Engineer: The site on this bacterial CoA transferase mixes greasy helix faces, charged side chains and an open stretch of backbone, so a binder must cover hydrophobic surface without stranding polar groups.

The target, possibly one domain of the enzyme: MLPLSGVTVVALEQAVAAPFATRQLADLGARVIKVERPGAGDFARDYDRTVHGESSYFVWLNRGKESIELDIKSAADRAVLDAIIDRVDVLVQNLTPGAVERLGLDAVTLRERRPVPPASIAGQEAPMGAVPRLGEHNDLLRAEFLAPRDVVGR

The starting 88-residue minibinder: MRKRKLSERFLLILEEALEMMMKNQEPFKKQIKRFDEDDDDFGFDPGRVDISVLPDDRSDEVDEIIDEAYEMGVIIGKIFKEIMEERR

Predicted structure:
Amino acid sequence: MLPLSGVTVVALEQAVAAPFATRQLADLGARVIKVERPGAGDFARDYDRTVHGESSYFVWLNRGKESIELDIKSAADRAVLDAIIDRVDVLVQNLTPGAVERLGLDAVTLRERRPVPPASIAGQEAPMGAVPRLGEHNDLLRAEFLAPRDVVGR
Amino acid sequence: MRKRKLSERFLLILEEALEMMMKNQEPFKKQIKRFDEDDDDFGFDPGRVDISVLPDDRSDEVDEIIDEAYEMGVIIGKIFKEIMEERR
């Protein structure tokens, strides 16, 4: 069993530093859900085309992750993001300074919103070492996180 | 007392990361180009990483591993920004 088995991470991440950190978490067994811009995705997807038409940086940084396209400026997509955030263990982000607070996603705000640990998330394992296509997990993640929670007593 | 000792495993991973960044310079050109496309409210900083652990009930050992991954991201982000600034 890997050290981070059972840990779930949502990552509002682009480019290099944050994806590098979350890649290390994924390698140690964490489930990493990468949130990407709709259509364009992570900037890193466009850095080069040296790995069979894909960016060598993206391939290197993003093995073992799930990918969902969410526009965090959209109210509808923000509701999906909030459903994910309410059920994960870790939020990673590399937004510009001040942005996470303006979005209401800073640690103080999230801890006030989530006073108890979430129920365990059953079932989905990202394939080890697989590089996700942009939005590969859109439908699966929406189905998983928008479904009613399985909580005792309703 | 604060200790920033990376495991031997992580030092090897860091060496690989440095080799990747020195080998492929195209991202530094692309990041300079994208610098002025950022939305002030929702832009991204390629050299930054921030981690919020929620909820606060994991074992100290799991939290130490997460913190080590964070520190590796910080190191890589600084190196990436330094190379980007050299290529400006």

Analyst: Every structure and outcome here is predicted, and none is measured. Edited residues belong to the binder, and the partners they touch belong to the target.

Engineer: M21 rests on target Y57, and loop residue G43 pairs backbones with T96. What do M21R and G43Y do?

Analyst: The mutant scores below the start, which remains the parent. R21 only grazes Y57, while Y43 lies against L95 and T96 without the backbone hydrogen bond. The loop may need glycine's flexibility, but either edit could be responsible.

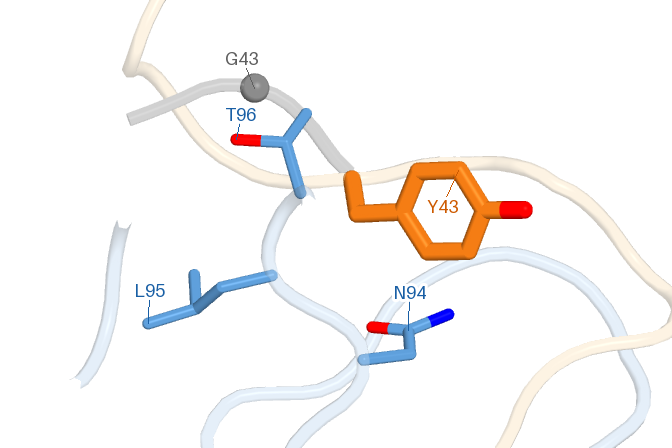
G43Y beside target N94, L95 and T96, with the old side chain gray, the new one orange and the target's residues blue. In every panel, a dashed line is a polar contact in that particular model; only those that persist from model to model count as bonds in the text.

Engineer: And R48Y with V53A? R48 hydrogen-bonds to the L95 backbone, and V53's backbone to R111.

Analyst: The prediction is level, so the parent stays. Y48 leans on N94 and A53 merely brushes R111, suggesting that neither original bond is essential.

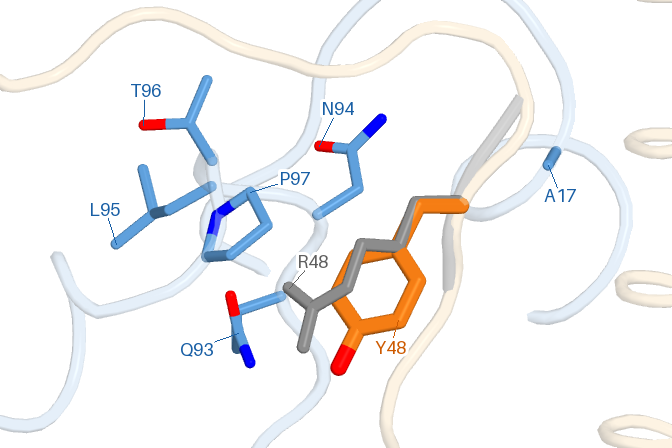
R48Y near target N94, L95 and T96.

Engineer: Take P27H, K30R, F44P and M72P. P27 touches Y47 and Y57, K30 salt-bridges D46, F44 sits among E13, Q14, N94 and L95, and M72 covers F20 and Q24.

Analyst: That mutant comes out far behind in the prediction and is dropped. It cannot be placed reliably, so its contacts are unknown. Proline lacks an amide hydrogen and may break the third helix at 72 or distort the loop at 44, though no edit is isolated.

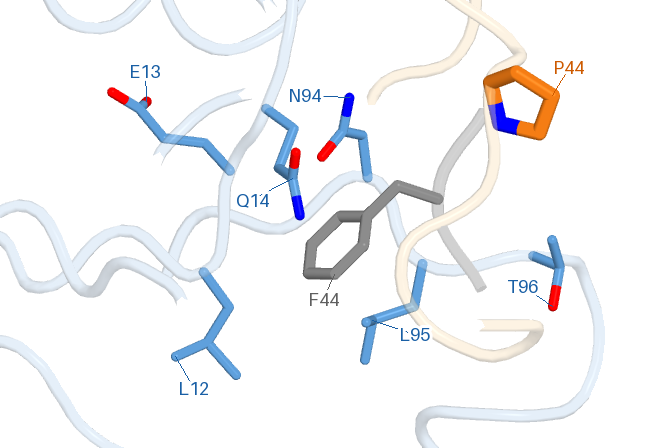
F44P, with the mutant laid onto the parent's pose, among target E13, Q14, N94 and L95.

Engineer: What about M20E, S52T, P55N and I76L? M20 contacts Y57 and W60, S52 pairs backbones with L91, P55 skims R114, P117 and P118, and I76 meets F20.

Analyst: It roughly ties, and the parent stands. E20 gives up most of the aromatic packing, while T52 reaches A107, N55 hydrogen-bonds to D89 and L76 adds V16. Gains and losses may cancel.

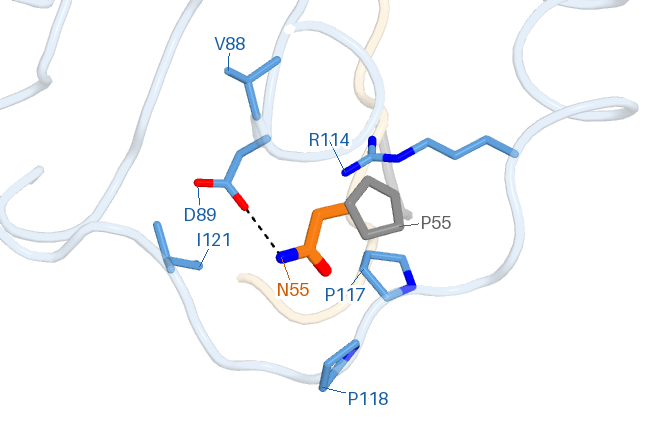
P55N near target D89, R114 and P117.

Engineer: I13, in the first helix, lies against F20. How does I13Q fare?

Analyst: It is predicted to bind more tightly and becomes the parent. Q13 hydrogen-bonds to R23 and Q24, and binder R9 gains a salt bridge to D27. This position borders polar target residues, which an amide probably satisfies better than a hydrocarbon can.

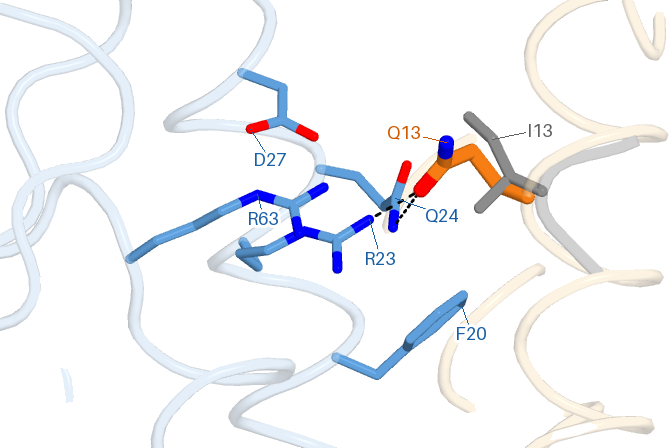
I13Q beside target F20, R23, Q24 and D27.

Engineer: Consider F28L and G73A. F28 has only glancing contact with Y57, as does G73 with target A17, F20 and A21.

Analyst: The score hardly moves, and neither is kept. L28 settles against Y47 and Y57, and A73 against A21. Binder M21 loses Y57, however, so packing may simply be redistributed.

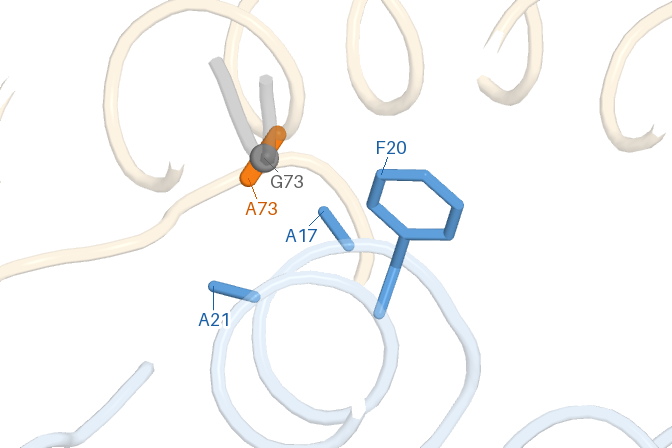
G73A facing target A17, F20 and A21.

Engineer: What of Q31F, D36L, S52T and A69V? Q31 hydrogen-bonds to Y47, D36 has no lasting partner, S52 pairs with L91, and A69 touches L25.

Analyst: This mutant outperforms the parent in silico, and all four edits carry forward. F31, in the second helix, nestles among target F43, A44, D46 and Y47. V69 spans A21, Q24 and L25, T52 adds A107, and L36 stays unengaged. Fuller hydrophobic packing is the likely reason, but no edit earns sole credit, and S52T also appears in an earlier tie.

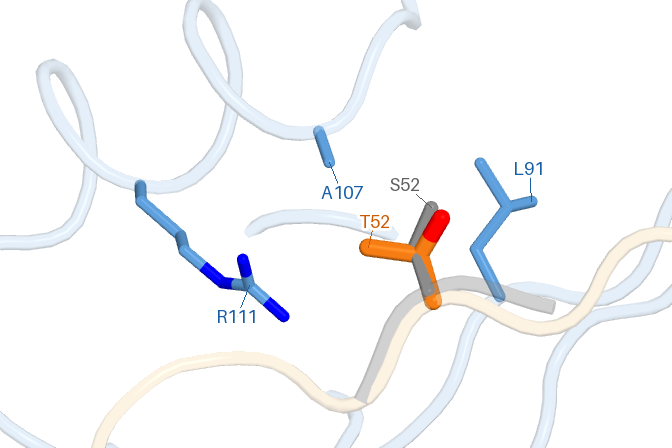
S52T beside target L91, A107 and R111.

Engineer: Now F35Y, F42W, D50S and D56M. F35 contacts Q14 and F43, F42 lies on I72, K73 and L103, D50 bonds with Q93, and D56 touches P117.

Analyst: It scores on a par with the parent and is set aside. Y35 and S50 preserve their contacts, W42 shifts toward R37 and D71, and M56 moves to D89. These look like even exchanges.

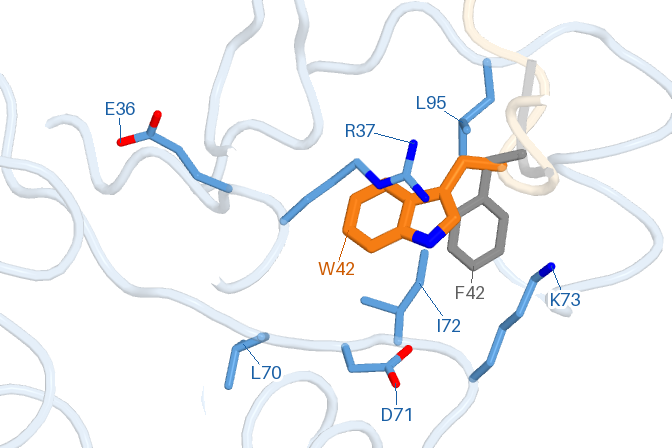
F42W among target R37, D71, I72 and K73.

Engineer: And N24D with F42H? N24 now just brushes Y47, while F42 has its I72, K73 and L103 patch.

Analyst: Predicted binding is about unchanged, so the parent remains. D24 has no stable partner, and H42 turns to R37. Phenylalanine at 42 appears dispensable.

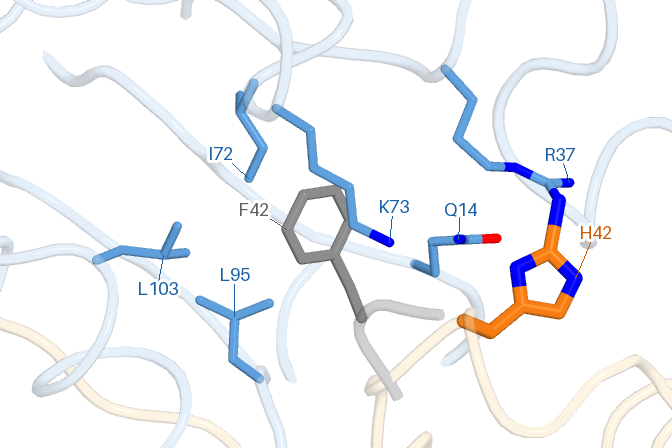
F42H near target R37, I72, K73 and L103.

Engineer: In this parent, F28 presses on V16 and Y57. What does F28M do?

Analyst: It draws level and is not adopted. M28 holds Y57 but releases V16, so the ring seems to add little.

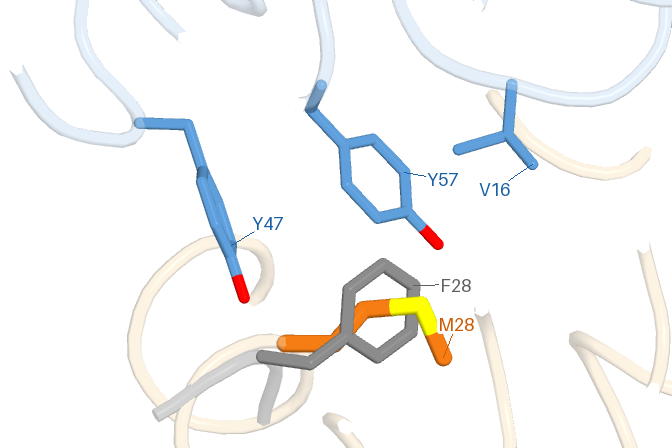
F28M beside target V16, Y47 and Y57.

Engineer: Loop residue R58 forms a salt bridge with D89. How about R58E?

Analyst: The mutant is equivalent by the score, leaving the parent in place. E58 puts a negative charge beside D89, while binder R34 gains a bridge to D46. The contacts do not clearly explain why the reversal is tolerated.

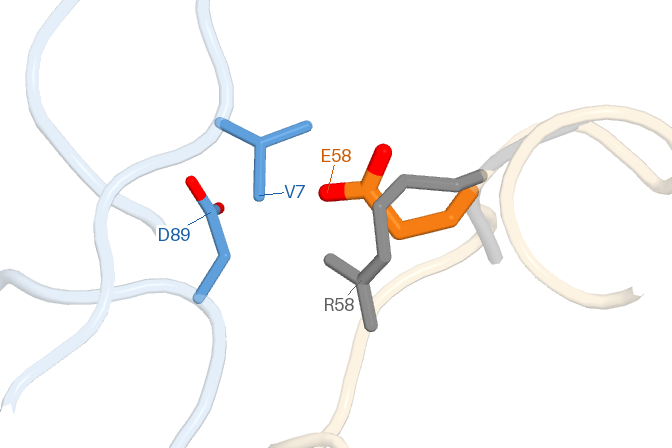
R58E near target V7 and D89.

Engineer: D45 hydrogen-bonds to N94 through its backbone. What happens with D45Q?

Analyst: No real difference emerges in silico, and D45 stays. Q45 retains that bonding and adds contact with T96. The side chain probably matters little because the main chain does the work.

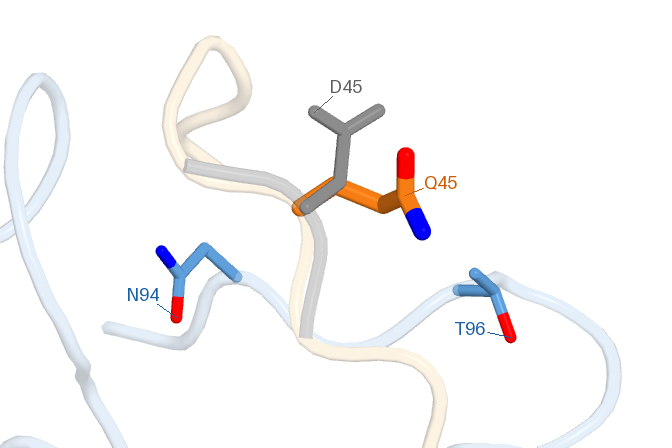
D45Q beside target N94 and T96.

Engineer: Take D45N, D50S, V62A and E71D. D45 bonds to N94, D50 to Q93, V62 rests on L4, and E71 has no consistent contact.

Analyst: The mutant matches the parent in the prediction without replacing it. N45 and S50 keep their backbone pairing, A62 nearly loses L4, and D71 remains free. Intact backbone bonds plausibly account for the tolerance.

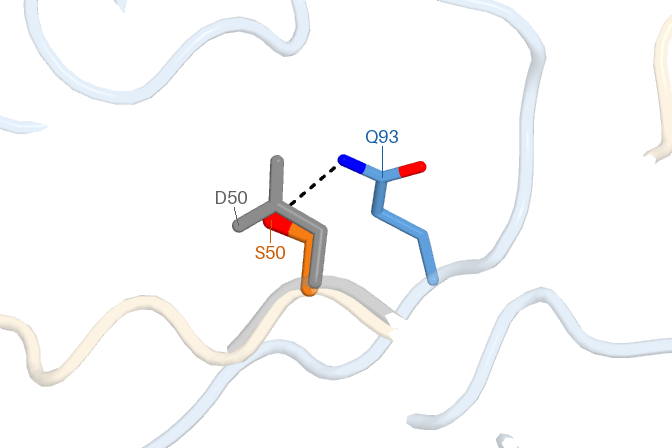
D50S beside target Q93.

Engineer: What about M20I and I76Y? M20 touches W60 and bonds through its backbone to Y57, and I76 meets target A17 and F20.

Analyst: It comes out neither ahead nor behind, so the parent holds. I20 contacts Y57 and W60, while Y76 lies on V16 and F20 and hydrogen-bonds to Y57. Binder Q13 loses its bond to Q24, which may offset any gain.

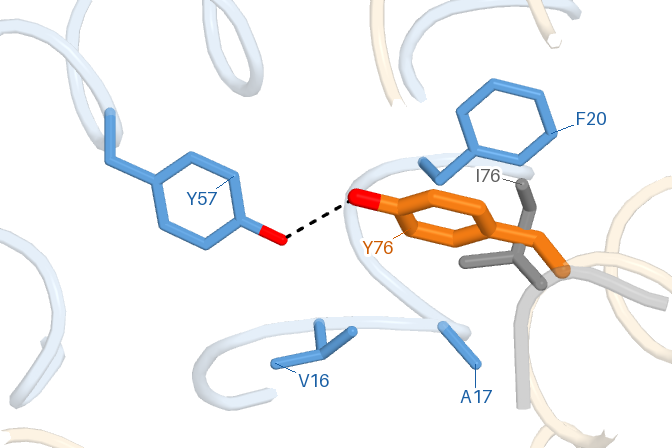
I76Y among target V16, A17, F20 and Y57.

Engineer: And F44Y with R48A? F44 sits among E13, Q14, N94 and L95, and R48 bonds to the L95 backbone.

Analyst: The pair is superior by the score and is kept. Y44 retains those neighbours and also reaches L12 and R37, while A48 forms a backbone hydrogen bond with A18. Tyrosine may suit this partly polar pocket, and alanine may let the loop settle closer, which would fit the lack of gain with bulky Y48. Their contributions cannot be separated.

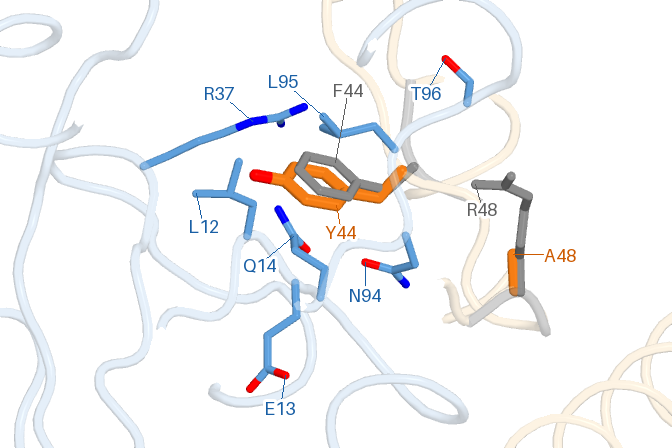
F44Y and R48A near target L12, E13, Q14, R37, N94 and L95.

Engineer: Which design is best overall?

Analyst: The one carrying I13Q, Q31F, D36L, F44Y, R48A, S52T and A69V. It scores far above the start, with a confidently predicted interface.

Its sequence: MRKRKLSERFLLQLEEALEMMMKNQEPFKKFIKRFLEDDDDFGYDPGAVDITVLPDDRSDEVDEIIDEVYEMGVIIGKIFKEIMEERR

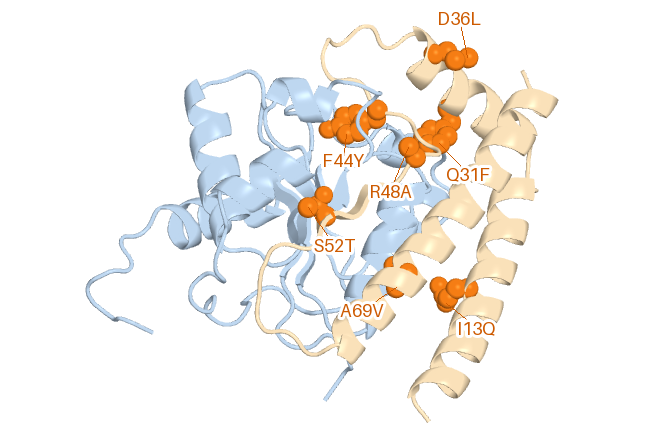
The final complex, with the target pale blue, the binder pale orange and side chains that differ from the start as orange spheres.

Engineer: So what does this target want from a binder?

Analyst: The predictions favor a loop and strand, binder positions 43 to 54, pairing backbones with target D89 to T96, while helices cover the hydrophobic surface around F20, Y47, Y57 and W60. The clearest single preference is glutamine at 13, facing target R23 and Q24. Grouped edits support an aromatic ring at 31, tyrosine at 44, alanine at 48, threonine at 52 and valine at 69. Positions 28, 42, 45, 50 and 58 tolerate the substitutions tried, and added contacts alone guarantee no gain. Also on grouped evidence, the predictions disfavor proline at 44 or 72, and bulk at G43 combined with arginine at 21.